Target, ribosome modulation factor from Pseudomonas: MREEKKPKGLAERQREFRERQREAGFVQRTLWIHKEAEEQGRMAALDGQPCEPMNTRHPLSWAMGWIDEKNRQEPG

Starting nanobody, numbered sequentially along the chain: QLQLVESGGGLVQAGGSLRLSCTASGSGYDMGWFRQGPGKEREFVAVILRKGGSTYYVDSVKGRFTISRDNAKNTLYLQMNSLKSEDTAVYYCAALRLGDRYRVYWGKGTRVTVSS

Predicted starting complex, target first:
Amino acid sequence: MREEKKPKGLAERQREFRERQREAGFVQRTLWIHKEAEEQGRMAALDGQPCEPMNTRHPLSWAMGWIDEKNRQEPG
Amino acid sequence: QLQLVESGGGLVQAGGSLRLSCTASGSGYDMGWFRQGPGKEREFVAVILRKGGSTYYVDSVKGRFTISRDNAKNTLYLQMNSLKSEDTAVYYCAALRLGDRYRVYWGKGTRVTVSS
């Protein structure tokens, strides 16, 4: 007995993608940001370190956290 | 929707200079440059912050690259001197408004090739 399945629709593929992202440690902030990498970048900025993502598989999320923290520090 | 248009890329010999430009259709953002080399992920190069105009660079370009902006023209610049083959990449202009909601806008990119 063979089971035939319909192709997945756009909504189902999007739902599965979102679940995979969350299981891999991402959060969505209008765009998907890796939570641990973002926090590492934020902490590096707090510590006065340069924006040089190291030991991360998510350098853009790292850079975003770093820049966000520097922007909070900006006098203005 | 914010529009970003880069220009100024091209082929240049190592040790040479290029100036990249990015015209934005609006203001009120941190503005930056990122780049993506062959087979690599997009990486941070430089940013100029919207409030006080502080500038920051990745260490590999410090002393060689200068980010600046002209607020009257909504134009961001990246002056690239002493170019190296490692600087070969597509350079992307970015406009960032972060905080609780991250708004990130990207240009289409401009190609920079540094030959030996």
């Amino acid at each position: 007995m063979r089971e035939e399945k319909k192709p997945k629709g756009l909504a189902e593929r999007q739902r599965e993608f979102r679940e995979r992202q969350r299981e891999a440690g991402f959060v969505q902030r209008t765009l998907w940001i890796h939570k641990e990498a973002e926090e590492q970048g934020r902490m590096a900025a707090l510590d006065g370190q340069p924006c040089e993502p190291m030991n991360t598989r998510h350098p853009l999320s790292w850079a975003m956290g770093w820049i966000d923290e520097k922007n909070r520090q900006e006098p203005g | 929707q914010l529009q970003l248009v880069e220009s100024g890329g091209g082929l240049v010999q190592a040790g040479g200079s290029l100036r990249l430009s990015c015209t934005a259709s609006g203001s009120g953002y941190d503005m930056g440059w990122f780049r993506q080399g062959p087979g690599k992920e997009r990486e941070f190069v430089a940013v100029i912050l919207r409030k006080g105009g502080s500038t920051y660079y990745v260490d590999s370009v410090k002393g060689r690259f200068t980010i600046s902006r002209d607020n009257a023209k909504n134009t961001l610049y990246l002056q690239m001197n002493s170019l190296k083959s490692e600087d070969t990449a597509v350079y992307y202009c970015a406009a960032l408004r972060l905080g609780d909601r991250y708004r990130v806008y990207w240009g289409k990119g401009t190609r920079v090739t540094v030959s030996s």

All structures and binding effects described here are computed predictions, not measurements.

## Design 1: V104I

The V104I variant's predicted affinity for the target is about that of the starting design. Either side chain rests against target L31 and M64, so the extra methyl group finds no new partner. Nearby, binder Y102 loses a backbone hydrogen bond to target R29. The starting design remains the template, the best design so far and the one that receives the next mutation.

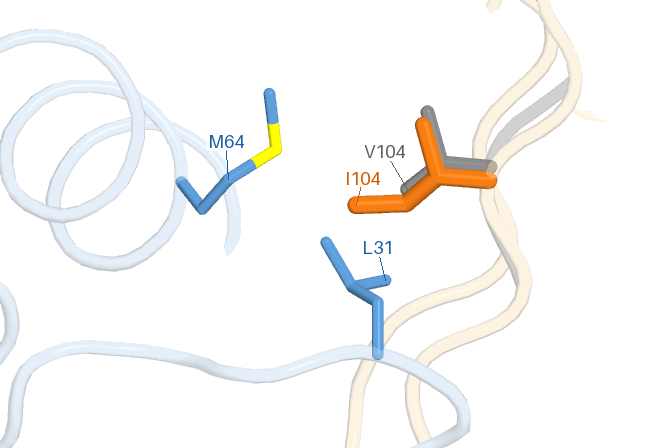
V104I beside target L31 and M64, with the old side chain in gray, the new one in orange and target residues in blue. Here and below, any dashes link polar atoms that lie close in one sampled model; the text counts only contacts that most of the models share.

## Design 2: R97I

With R97I, the predicted affinity rises. Neither residue touches the target steadily, so the effect is probably indirect. The pose shifts: binder F44 gains contact with target A63, binder V58 meets target P53, and binder D59 forms a backbone hydrogen bond with target C51. In exchange, binder L49 leaves target K70, and binder L96 leaves target M64 and I67. R97I joins the template.

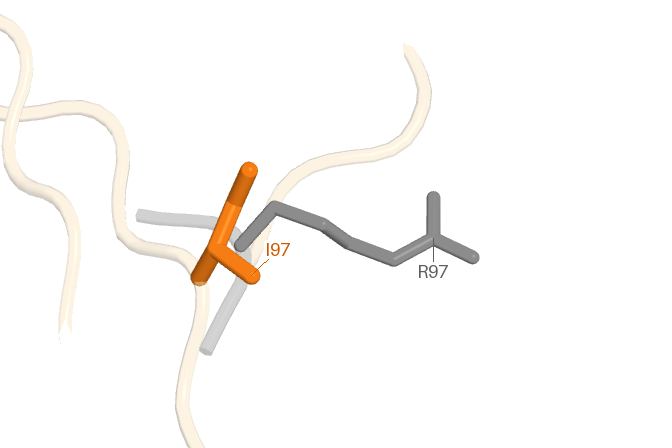
R97I, with the old binder laid onto the new pose and no target residue close enough to draw.

## Design 3: Y102S

Y102S yields a binder predicted to grip the target far less firmly than the template, with no reliable bound pose. Binder Y102 lies against target I33, E38, M64 and D68 and hydrogen-bonds to target E38 and R42. Serine keeps a hydroxyl, but presumably lacks both the reach for those polar partners and the ring to cover the nonpolar ones. Tyrosine stays.

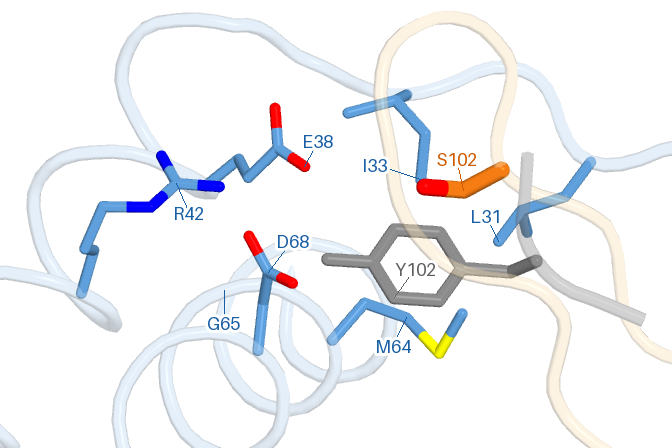
Y102S among target L31, I33, E38, R42, M64 and D68.

## Design 4: G53S and Y105F

Together, G53S and Y105F push predicted binding downward. The backbones of binder G52 and G53 both hydrogen-bond to target E74 in the template, and both bonds disappear. Binder position 105 has no lasting contact with either ring. Glycine may allow a loop shape that serine strains, though neither mutation is tested alone. Both are dropped.

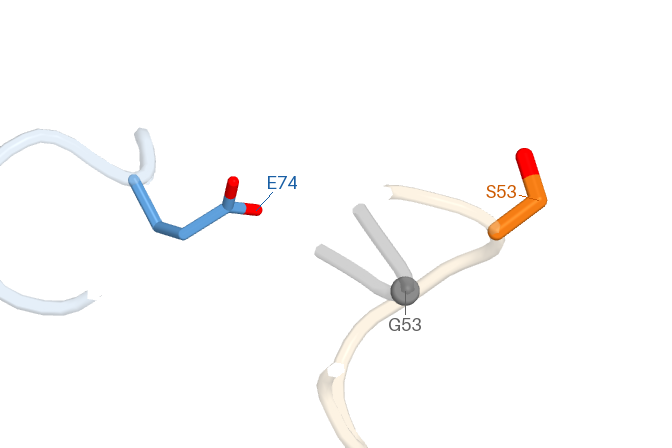
G53S next to target E74.

## Design 5: L49F

The L49F variant is predicted to be a stronger binder than the template. Leucine reaches target N71 and E74, while phenylalanine keeps both and adds target I67 and K70. The broader ring seems to cover this helix face better, where even lysine offers a nonpolar stretch of side chain. The gain comes despite binder R42 approaching the like charge of target R29. L49F is carried forward.

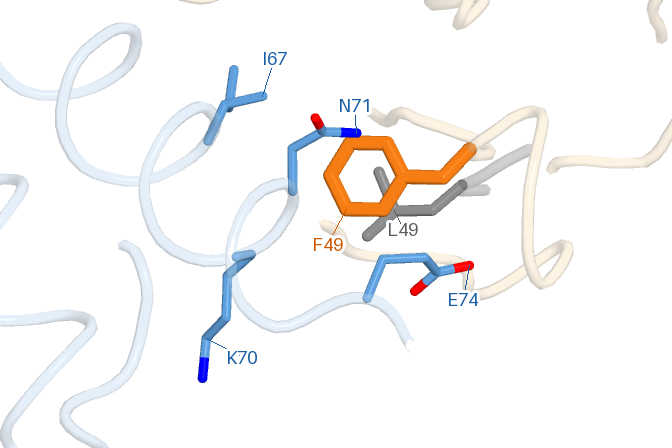
L49F against target I67, K70, N71 and E74.

## Design 6: F49E

Relative to the template, F49E is predicted to strongly disfavor complex formation. The variant cannot be placed on the target with confidence. Glutamate removes the ring that covers target I67 and K70 and would put a negative charge near target E74, both plausible costs. The template keeps F49.

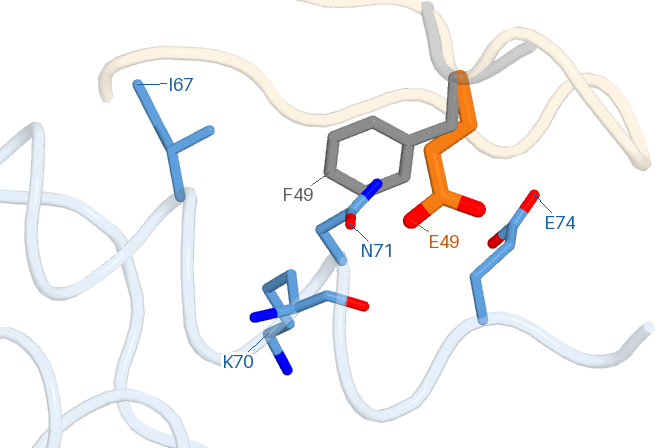
F49E laid onto the earlier design's pose, with target I67, K70, N71 and E74.

## Design 7: D30Y and V104S

Predicted affinity decreases sharply for the variant carrying D30Y and V104S, and no dependable pose emerges. In the template, binder D30 hydrogen-bonds to target N71, and binder V104 sits against target L31. A bulky tyrosine could disrupt the first contact, and a small polar serine is a poor match for the second. Their shares of the loss cannot be separated, and neither is kept.

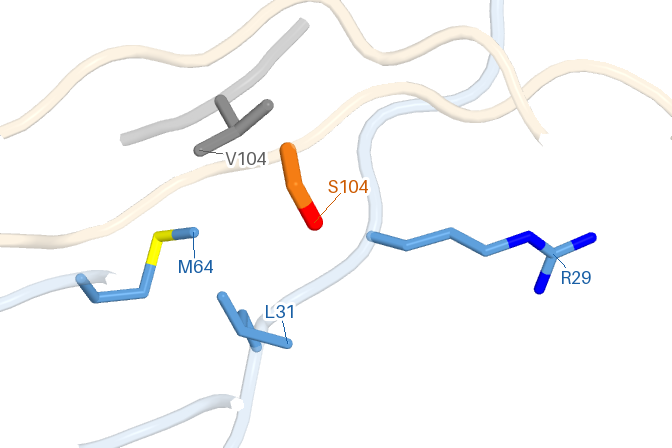
V104S near target R29, L31 and M64.

## Design 8: V104F

With V104F, the modelled affinity stays about where it was. Valine touches only target L31 in this template, and phenylalanine extends to target M64 as well. Taken with V104I, this suggests that the site accepts larger hydrophobic side chains without rewarding them. The template retains V104.

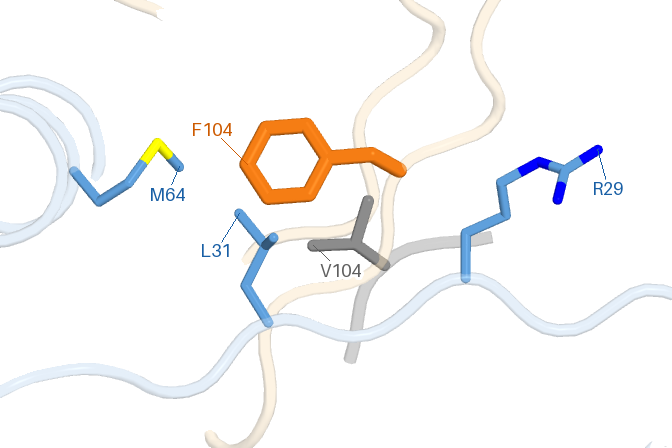
V104F near target R29, L31 and M64.

## Design 9: F49Y

F49Y yields a binder expected to hold the target much less firmly than the template. The only addition is a hydroxyl on the ring that lies against target I67, K70, N71 and E74, yet the bound pose becomes uncertain. The hydroxyl may lack room or be buried without a partner, but there are no reliable contacts to confirm either idea. F49 stays.

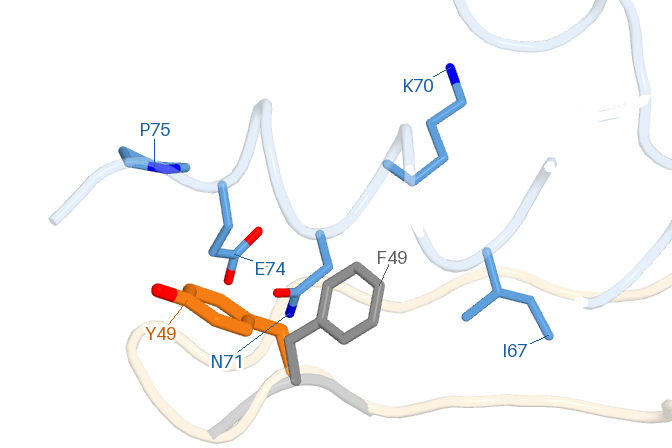
F49Y laid onto the earlier design's pose, with target I67, K70, N71, E74 and P75.

## Design 10: R103L

R103L moves predicted binding essentially nowhere. Arginine only grazes target Q28, whereas leucine settles against target Q28 and T30. These strand residues are polar, so covering them with a hydrophobic side chain may earn little. The template is unchanged.

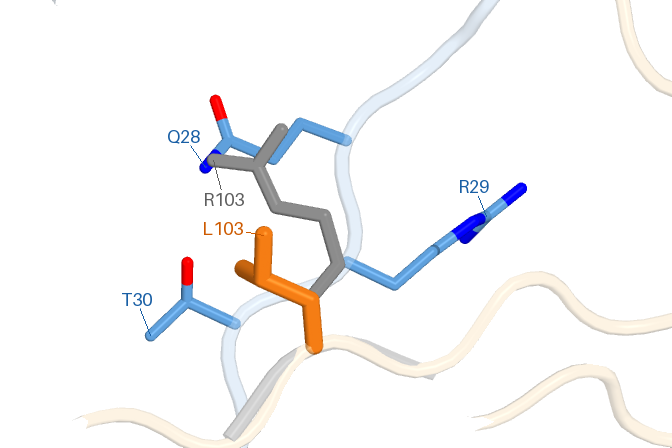
R103L by target Q28, R29 and T30, with the old binder laid onto the new pose.

## Design 11: F49N and L98Y

The variant with F49N and L98Y is predicted to be a far weaker binder than the template, and it has no trustworthy pose. Asparagine replaces the ring at binder position 49 with a small polar group. Tyrosine adds bulk where binder L98 meets target D68 and N71. The other results at position 49 make F49N a likely contributor, but L98Y may also hurt. Neither is adopted.

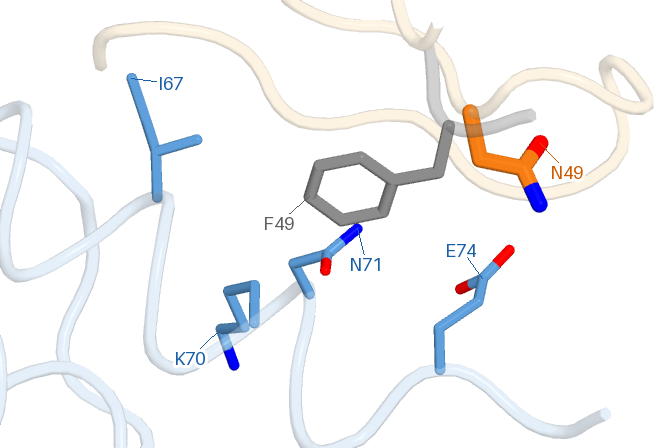
F49N laid onto the earlier design's pose, with target I67, K70, N71 and E74.

## Design 12: G52A and R101P

Relative to the template, G52A with R101P is predicted to favor complex formation. Binder A52 keeps glycine's backbone hydrogen bond to target E74 and adds packing against target E74 and P75. Binder P101 just brushes target T30, where arginine had no steady contact.

Backbone hydrogen bonds also form from binder Y102 to target L31 and from binder V104 to target R29, and Y102 now packs against that leucine. Binder G99 loses its bond to target D68, and binder Q1 leaves target F26. Alanine may fill a small gap while proline steadies its loop along the target strand, but the credit belongs to the pair. Both enter the template.

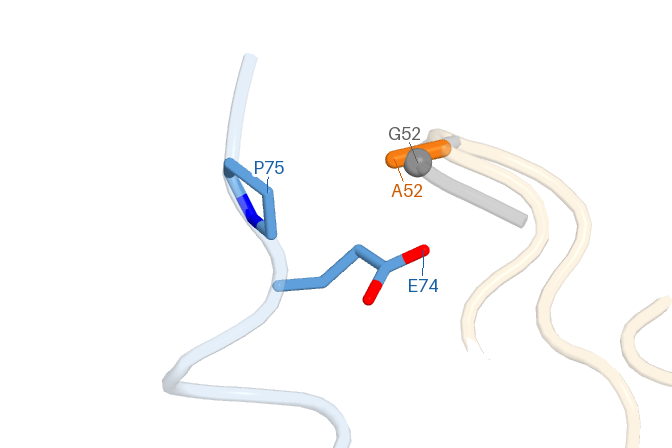
G52A beside target E74 and P75.

## Design 13: D30L and Y105W

The computed affinity of the variant with D30L and Y105W decreases steeply. Leucine cannot make aspartate's hydrogen bond to target N71 and hardly reaches that residue. Tryptophan still lies on target Q28 but loses tyrosine's hydrogen bond to it. Binder K51 and A52 also stop packing on target E74, and binder G53 loses its bond there. Either mutation could be responsible, and both are discarded.

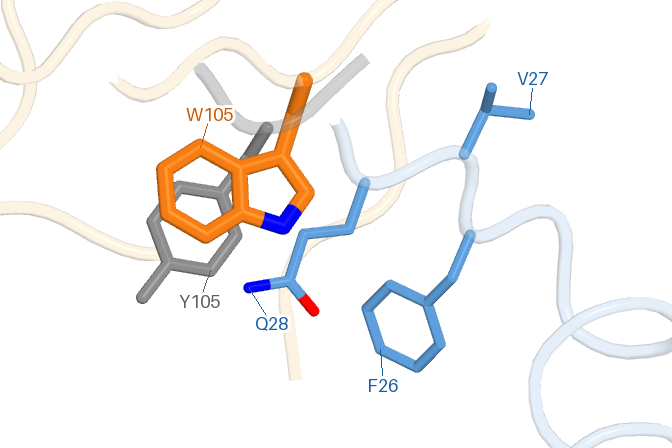
Y105W alongside target F26, V27 and Q28.

## Design 14: F49V and S54G

With F49V and S54G, predicted affinity falls a long way. Valine keeps contact with target N71 and E74 but misses target I67 and K70. Binder S54 hydrogen-bonds to target E74 through both backbone and side chain, while glycine scarcely touches it.

Binder Y56 gains a hydrogen bond to target E74, but binder G53 loses one, and binder W106 and K108 lose contacts with target V27 and G25, respectively. Both mutations trim side chains from the same patch, so both plausibly contribute. The template stands.

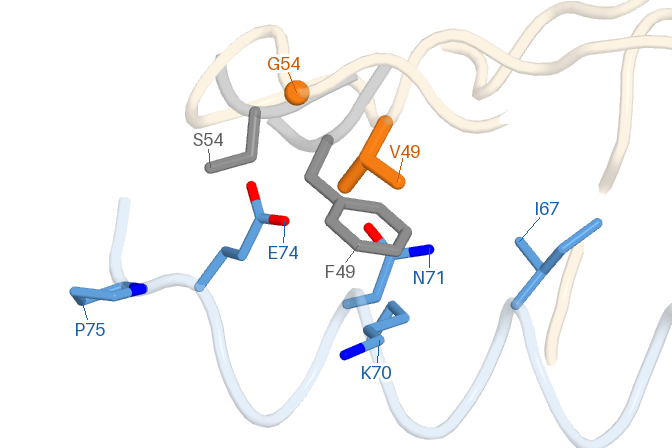
F49V and S54G with target I67, K70, N71, E74 and P75.

## Design 15: P101Q and Y105I

P101Q with Y105I yields a binder predicted to grip about as firmly as the template. Glutamine gives up proline's faint contact with target T30. Isoleucine loses tyrosine's hydrogen bond to target Q28 and only skims target V27 and Q28. Binder G99 regains its backbone bond to target D68, while binder L98 leaves target I67. Either these changes offset one another, or neither P101 nor Y105 matters much. The pair is not carried forward.

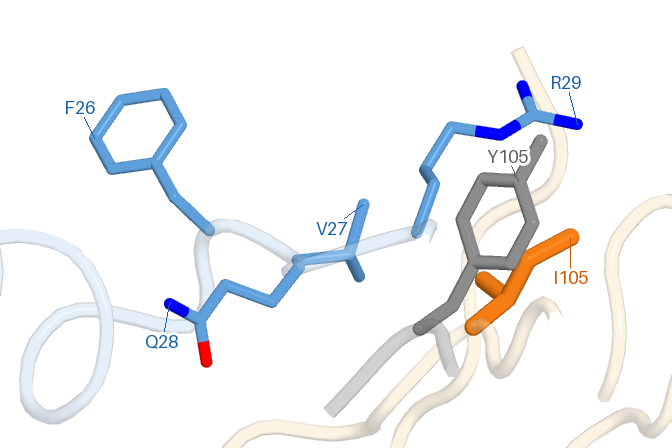
Y105I alongside target F26, V27, Q28 and R29.

## Design 16: K51Y

K51Y pushes predicted binding downward. Lysine lies against target E74, where its positive charge probably suits the acidic side chain, while tyrosine finds no stable contact. Neighboring binder A52 also loses its backbone bond to target E74 and its packing on target E74 and P75, which suggests that the disturbance spreads along the loop. K51 is retained.

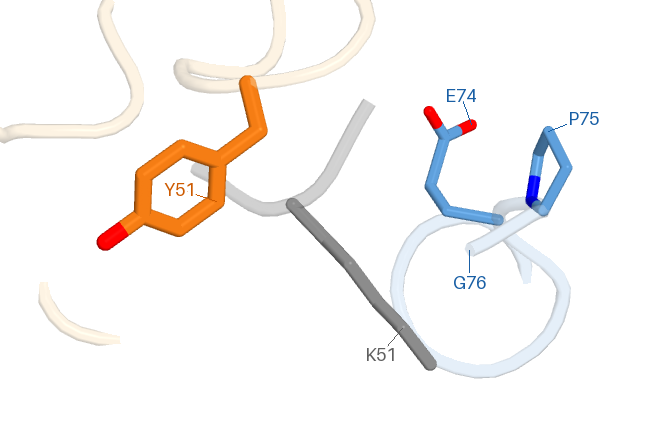
K51Y near target E74, P75 and G76.

## The final template

Design 12 is the best overall. It carries L49F, G52A, R97I and R101P, has a confidently modelled interface, and is predicted to bind far better than the starting design.

Final sequence: QLQLVESGGGLVQAGGSLRLSCTASGSGYDMGWFRQGPGKEREFVAVIFRKAGSTYYVDSVKGRFTISRDNAKNTLYLQMNSLKSEDTAVYYCAALILGDPYRVYWGKGTRVTVSS

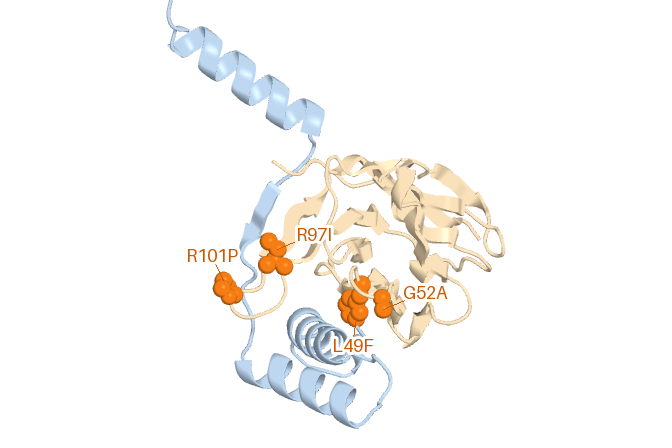
The final complex, with the target in pale blue, the binder in pale orange and the side chains changed by L49F, G52A, R97I and R101P as orange spheres.

## What this target wants from a binder

The predictions favor two aromatic anchors on the binder. Position 49 does best with phenylalanine across target I67, K70, N71 and E74. Position 102 suits tyrosine, which combines packing on target I33 and M64 with hydrogen bonds to target E38 and R42. Binder F34, F44, V47 and Y56 add further cover over the target's helical surface, though none is varied here.

Around target E74, the predictions favor the binder loop K51, A52, G53 and S54, which offers several hydrogen bonds and a nearby positive charge. Binder D30 supplies a polar partner for target N71. Along the target strand, the binder pairs largely through its backbone, which may explain the tolerance there: valine, isoleucine and phenylalanine fare alike at binder position 104, as do arginine and leucine at 103. Isoleucine is preferred to arginine at binder position 97 despite making no steady contact.

The predictions argue against glutamate or tyrosine at binder position 49, serine at 102 and tyrosine at 51. On the weaker evidence of paired mutations, they also discourage shrinking F49 or replacing D30, G53 or S54. Extra hydrophobic contact alone does not ensure a predicted gain, and every weaker design that keeps a clear pose loses part of its hold on target E74.